The surface covered by this nanobody was largely helical, with hydrophobic side chains bordered by a few charged ones. It belonged to a TerB family tellurite resistance protein from an unclassified Prevotella. All structures and binding outcomes here came from computation, not measurement.

Target sequence, possibly a single domain: MEKIISTVKLMAKTGLFFANCDGNFDKREHDFIEGFLSGIQSVGDIDDELKNDVLDTLNHKYTLDGIVEETQQLIDGFNEDERKAILVTISQFVLKVLSKDKRVDSLERANYEQWKERMGIA

Starting nanobody: QVQLQESGGGLVAAGGSLRLSCAASGNTNLILTLGWYRQAPGKERELVASITVTGKLRYADSVKGRFTISRDNAKNTVYLAMASLKPEDTAVYYCAALALFGFVKGTSNILGTYYWGQGTQVTVSS

The predicted pose of the binder on its target:
Amino acid sequence: MEKIISTVKLMAKTGLFFANCDGNFDKREHDFIEGFLSGIQSVGDIDDELKNDVLDTLNHKYTLDGIVEETQQLIDGFNEDERKAILVTISQFVLKVLSKDKRVDSLERANYEQWKERMGIA
Amino acid sequence: QVQLQESGGGLVAAGGSLRLSCAASGNTNLILTLGWYRQAPGKERELVASITVTGKLRYADSVKGRFTISRDNAKNTVYLAMASLKPEDTAVYYCAALALFGFVKGTSNILGTYYWGQGTQVTVSS
């Protein structure tokens, strides 16, 4: 139960990090993440506290090192098969966020590939 | 992967009761919602009831007050208690899980992938 909520939170935060890492706001990417959170709220009974917590990341400098550390803390509670599934899931979600910008910024792609390398995702 | 196994279907007289069970196995830590759908011959599959990871319940209007969904946290099992059954409830009942694996849909509401059981027949005689 707690693990899935923490995973959803990290997916959204990671997506927001990559959407904002070049300093440019992209409404399509943010709308996609907000739509995801609203959908989870609808079907998962996740309250406004989670949604607001994620949206607060828009007001912080969030670093690649910070995302990697938070991800490692999340997966410490899972077995190896679950860790792989979670990392692939986060990776696929981030790709969908980035795809909302029809032409993906090469810096965003480079940061995404660096994140994958640091997380051990092929 | 999530595997779902239904049980508890059968033949029952109108006004009777049945209890369906669905056991989930596999990567169950990523399940957001467990629920029941049904499909009568020649009709589309429809939601009957669902329960979220935090315990929120949803029911189709046609079954409110007669059906109760519940979950056994220790067993990863969801139940559908069906009371005051009507001939219109006759259908194949499917257990379904929405899990965060494999975002296959490109819509604004990307909630993951549905996994389905094989179904269990419920027949309500007049």

Numbering runs sequentially along each chain, not by an antibody scheme. Initially, binder L30, L32, V53 and L100, drawn from all three binding loops (CDRs), gathered around target I4. Binder N29 and T54 formed hydrogen bonds with target E82 and D45, respectively.

The first candidate changed L to V at position 32 in CDR1 and N to D at position 109 in CDR3, and predicted binding was weaker. L32 had rested against target I4 and I40, whereas N109 had no steady partner. Valine may have been too short, though no reliable pose emerged to confirm it.

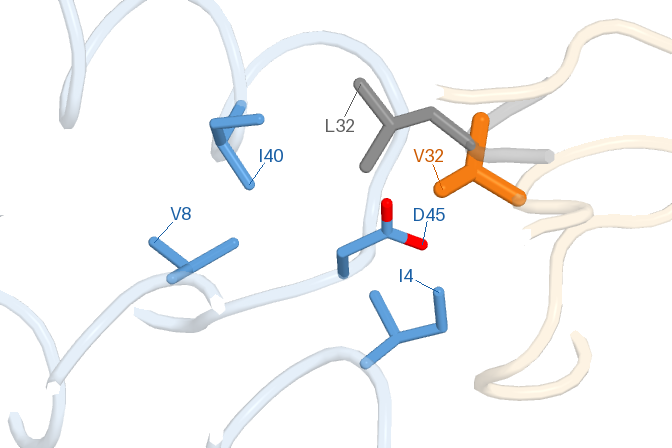
L to V at position 32 near target I4 and I40, with the old side chain gray, the new one orange and target residues blue. The close-ups each come from a single predicted structure, whose polar contacts are dashed; some don't hold up in repeat predictions, and the text doesn't count them.

Changing G to K at position 106 and I to F at position 110, both in CDR3, left predicted binding about the same. The lysine found no lasting contact, and position 110 traded target F32 for I40, which binder L111 lost. Contacts seemed merely redistributed, and the starting design stayed.

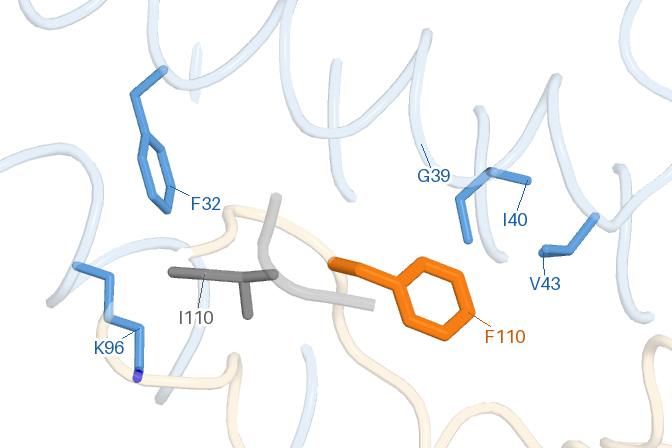
I to F at position 110, with target F32 and I40.

The next candidate combined L to H at position 32, K to H at 105, S to D at 108 and I to V at 110. Predicted binding weakened, and the model could not place the binder with confidence. Only L32 and I110 had held steady contacts, both hydrophobic, so a more polar or smaller replacement was a plausible cause.

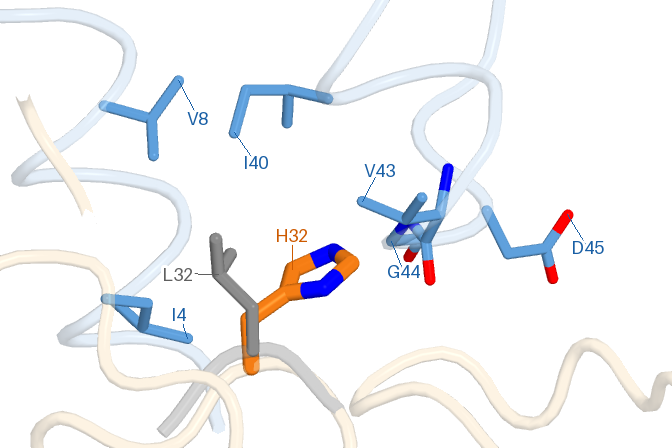
L to H at position 32, overlaid on the earlier pose near target I4 and I40.

With N to Y at position 29 and S to V at position 108, predicted binding was also weaker. N29 had touched target F78 while bonding to E82. A bulky ring might not have suited that spot, but the new arrangement was uncertain.

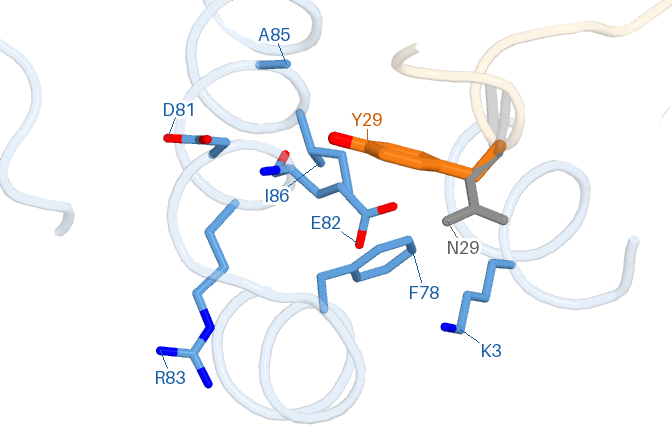
N to Y at position 29, overlaid on the earlier pose near target F78 and E82.

Changing L to T at positions 30 and 100, F to L at 103 and L to Y at 111 made predicted binding far weaker. The leucines had covered target I4, I86, I40 and V43, and F103 had met T89 and K96. Lost hydrophobic packing was a likely cost, although no dependable pose remained and no single change could be blamed.

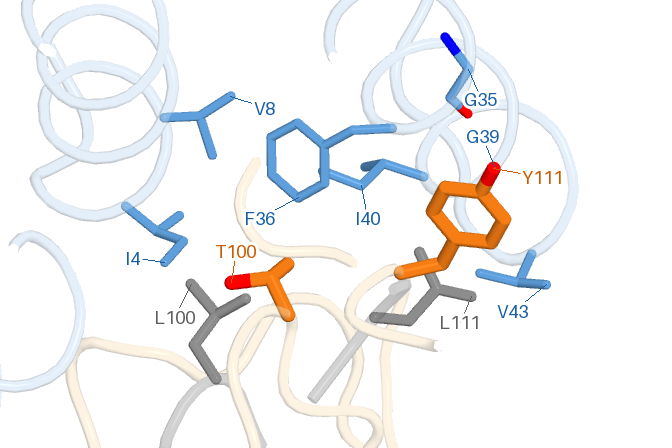
L to Y at position 111 and L to T at position 100, with target I4, I40 and V43.

N to D at position 29 and L to K at position 30 gave much weaker predicted binding. The geometry was unresolved, but the earlier pose suggested two problems: an acid beside acidic target E82, and a charge where leucine had lain against target I4 and I86.

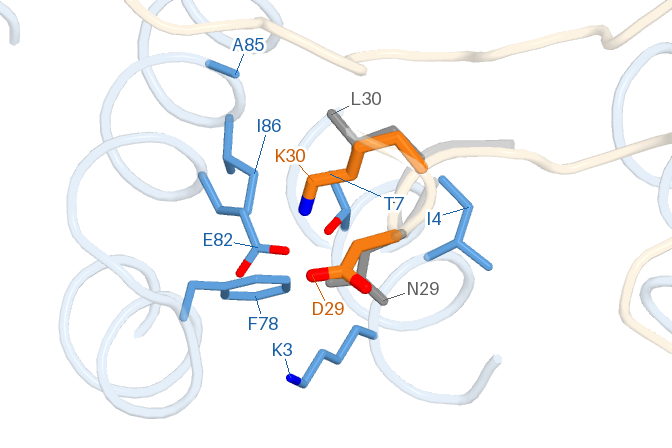
L to K at position 30 and N to D at position 29, overlaid on the earlier pose near target I4, E82 and I86.

In CDR3, F to I at position 101 and V to L at position 104 made predicted binding stronger. Both old residues had only grazed the target. Now I101 sat against target A85 and the longer L104 reached F93 and K96, suggesting a closer fit, while CDR1 gained backbone hydrogen bonds to target E82. This became the best design so far.

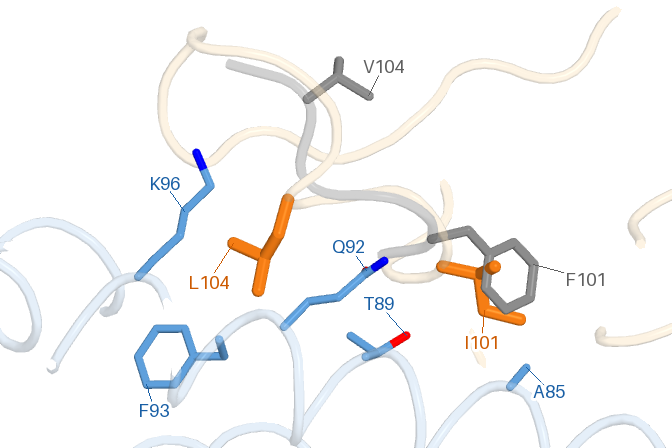
F to I at position 101 and V to L at position 104, with target A85, F93 and K96.

On that background, N to S at position 29 and T to A at position 52 in CDR2 strengthened predicted binding again. Serine preserved the contact with target F78 and the bonds to E82, while alanine stayed on target G44 but left D45. The smaller residues may have let the loops settle, since binder R58 gained a bond to the backbone of target S42 and binder L100 met target F36. Both changes were kept.

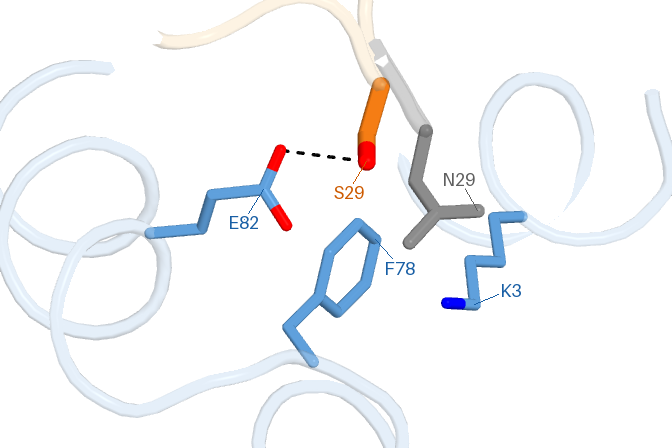
N to S at position 29, with target F78 and E82.

S to Q at position 29 and I to L at position 110 made little difference to predicted binding and were set aside. Leucine covered target F32, G35 and F36 just as isoleucine had. Glutamine lost the bonds to target E82, which suggested they were dispensable.

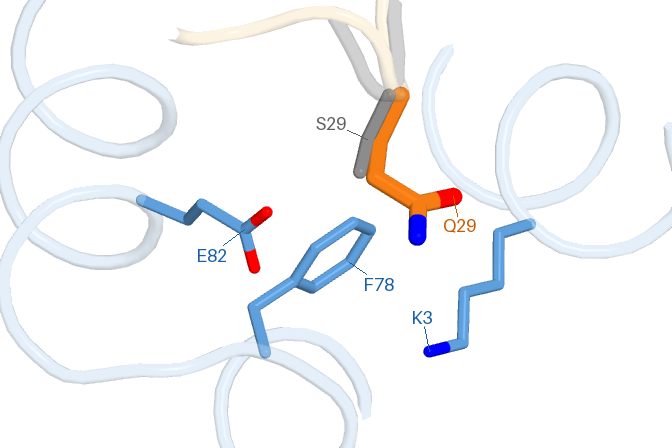
S to Q at position 29, with target K3, F78 and E82.

After I to Q at position 101 and N to D at position 109, predicted binding was again similar, and neither was adopted. Both sites had only brushed the target in the best design so far. Tolerance of D109 here pointed toward V32 as the first candidate's problem.

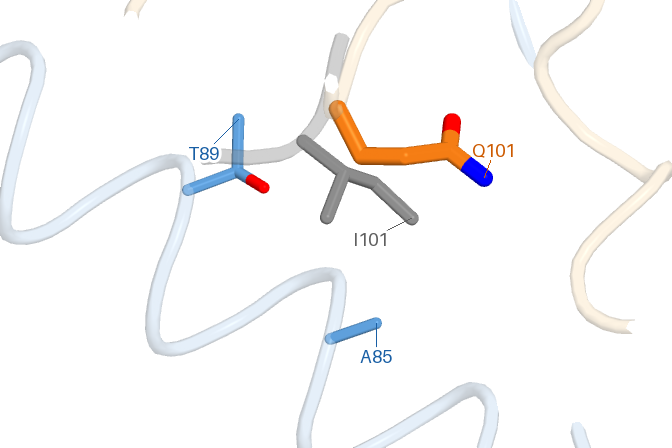
I to Q at position 101, with target A85 and T89.

Another candidate joined N to L at position 27, L to M at 30, V to F at 53 and L to M at 111. Predicted binding was far stronger. Where valine had reached only target M1 and I4, the F53 ring also met I5, I40, V43, G44 and I46. L27 settled against target E82 and A85, both methionines kept part of the leucines' contacts, and binder K56 gained a salt bridge to target D45. Filling the hydrophobic patch with a ring was an attractive explanation, but it was never tested alone. All four changes entered the best design so far.

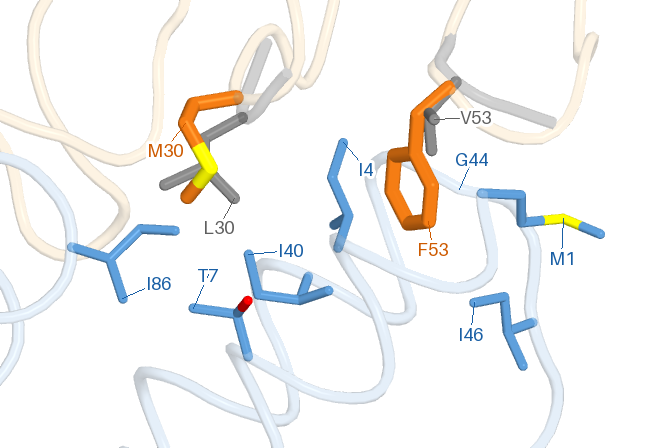
V to F at position 53 and L to M at position 30, with target M1, I4, T7, I40 and I86.

T to Q at position 54 with F to T at position 103 weakened predicted binding. Glutamine lost threonine's hydrogen bond to the backbone of target G44. T103 gave up broad contact with target M11, F36, T89, F93 and K96, and only skimmed Q92. Either loss could have mattered.

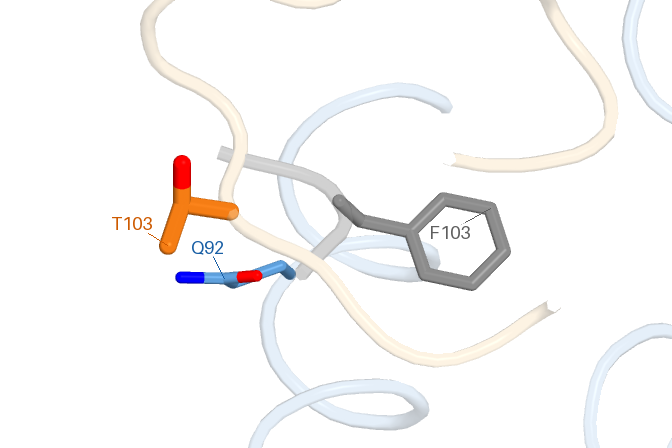
F to T at position 103 near target Q92, with the old binder overlaid on the new pose.

At the same sites, T to S at position 54 and F to Q at position 103 left predicted binding roughly level and were not retained. The ring's contacts vanished again, but serine, with a hydroxyl like threonine's, kept the bond to target G44. That bond therefore seemed the likelier explanation for the preceding result.

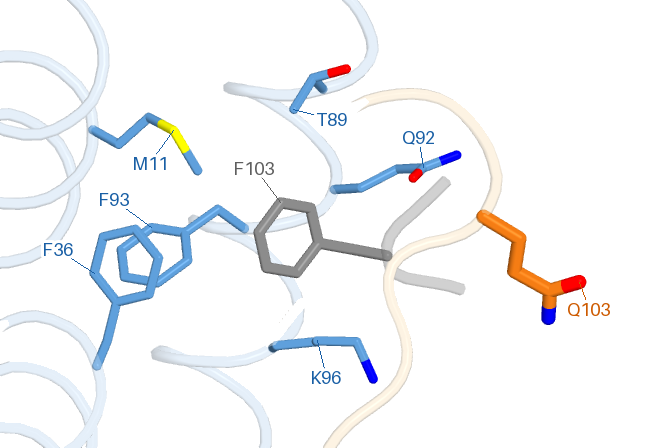
F to Q at position 103, with target M11, F36, Q92 and F93.

Changing F to D at position 53 and S to W at position 108 sharply weakened predicted binding, leaving no trustworthy pose. S108 had been peripheral, whereas F53 had lain among hydrophobic target residues. Burying a carboxylate there was probably costly, though the large tryptophan may have contributed.

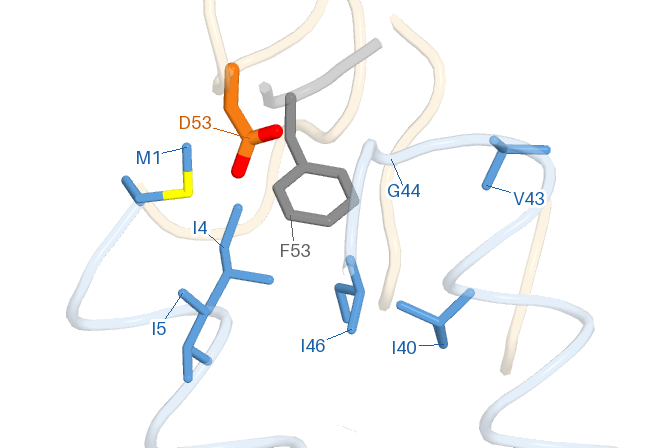
F to D at position 53, with target I4, I5, I40 and I46.

A candidate with I to F at position 31, T to N at 33, A to L at 52 and I to R at 110 had far weaker predicted binding. F31 gained contacts with target V8, M11, I40 and T89, N33 bonded to the backbone of target V43, and position 52 moved from V43 to G44. However, the whole binder shifted, CDR1 lost contacts with target E82 and A85, and R110 left target F32, G35 and F36. The new contacts apparently could not repay that disruption.

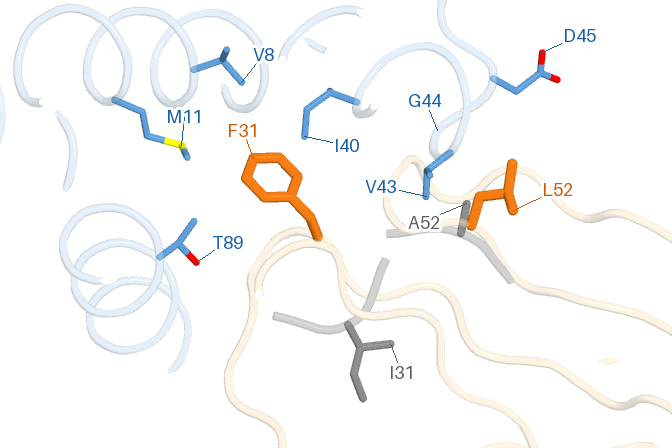
I to F at position 31 and A to L at position 52 near target V8, M11 and G44, with the old binder overlaid on the new pose.

G to R at position 102 and F to G at position 103 produced no clear shift in predicted binding and were not carried forward. Position 103 lost its contacts, while R102 made a backbone hydrogen bond to target T89. That may have compensated, but the ring again looked replaceable.

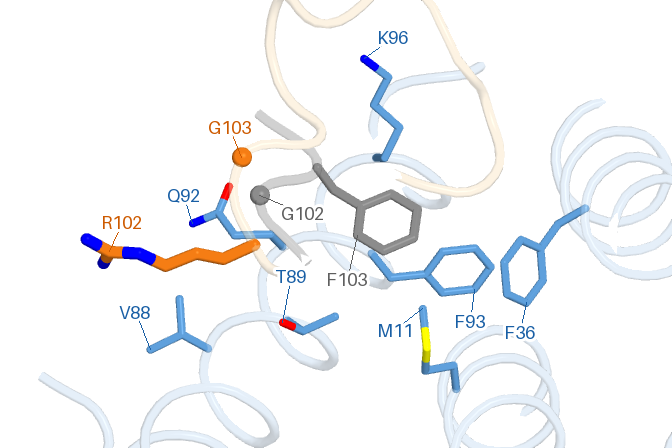
F to G at position 103 and G to R at position 102, with target F36, T89 and Q92.

With L to N at position 32 and M to L at position 111, predicted binding became weaker. Polar asparagine scarcely reached target I4 and I40, and L111 lacked methionine's contact with target V43. Every candidate replacing L32 had now fared worse, though always with other changes present.

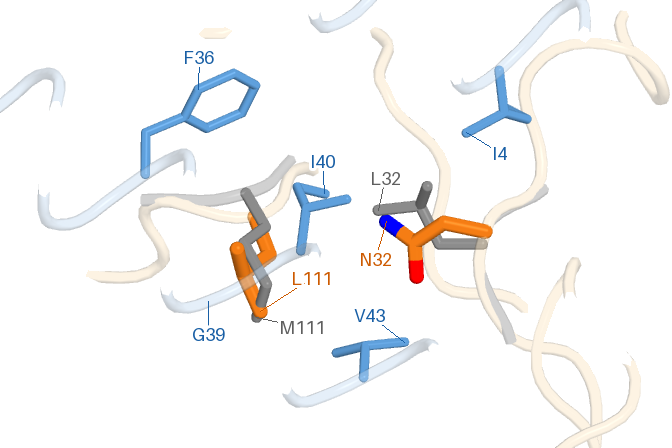
M to L at position 111 and L to N at position 32, with target I4, I40 and V43.

K to T at position 56 and L to D at position 100 left predicted binding much weaker. Threonine exchanged the salt bridge to target D45 for a bond to the backbone of G44, and aspartate lost leucine's hold on target T7, M11 and F36. Both lost charge pairing and lost hydrophobic cover may have counted.

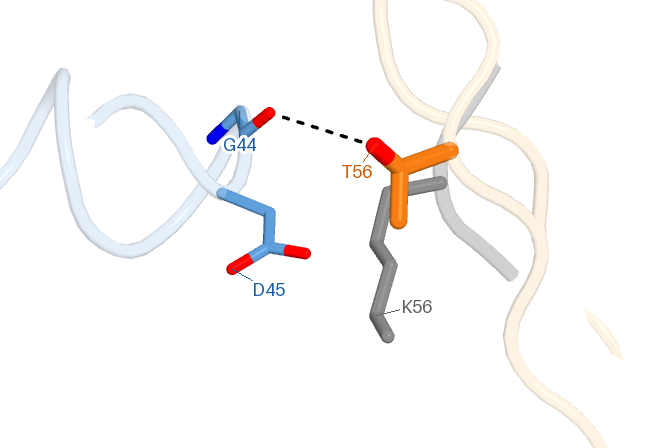
K to T at position 56, with target G44 and D45.

The best design overall carried L27, S29, M30, A52, F53, I101, L104 and M111. Its modelled interface was confident, and its predicted binding was far stronger than at the start.

Final sequence: QVQLQESGGGLVAAGGSLRLSCAASGLTSMILTLGWYRQAPGKERELVASIAFTGKLRYADSVKGRFTISRDNAKNTVYLAMASLKPEDTAVYYCAALALIGFLKGTSNIMGTYYWGQGTQVTVSS

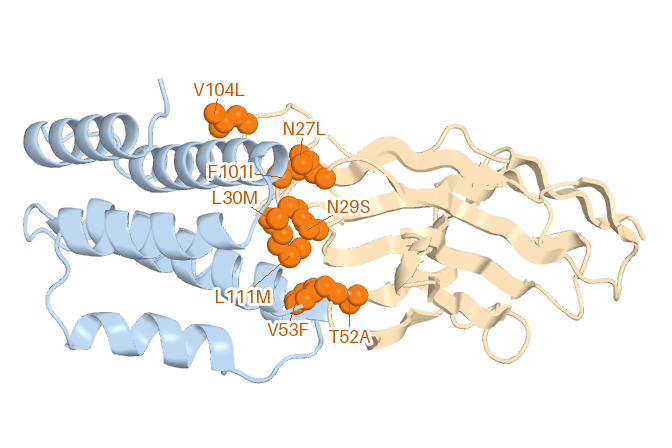
The final complex, with the target pale blue, the binder pale orange and side chains that differ from the start as orange spheres.

The predictions favored a hydrophobic center: an aromatic ring at binder position 53 against target I4, I5, I40 and I46, supported by leucines at binder 32 and 100 and nonpolar side chains at 30, 110 and 111. Around it, they favored small residues at binder 29 and 52, aliphatic ones at 27 and 104, a hydroxyl at 54 for the backbone of target G44, and lysine at 56 opposite target D45. Binder position 103 tolerated replacement despite its broad contacts. Because changes came in groups, these preferences remained inferences. The things to avoid appeared to be charge at binder 30, 53, 100 or 110, a shorter or polar residue at 32, and combinations of bulky changes that displaced the binder.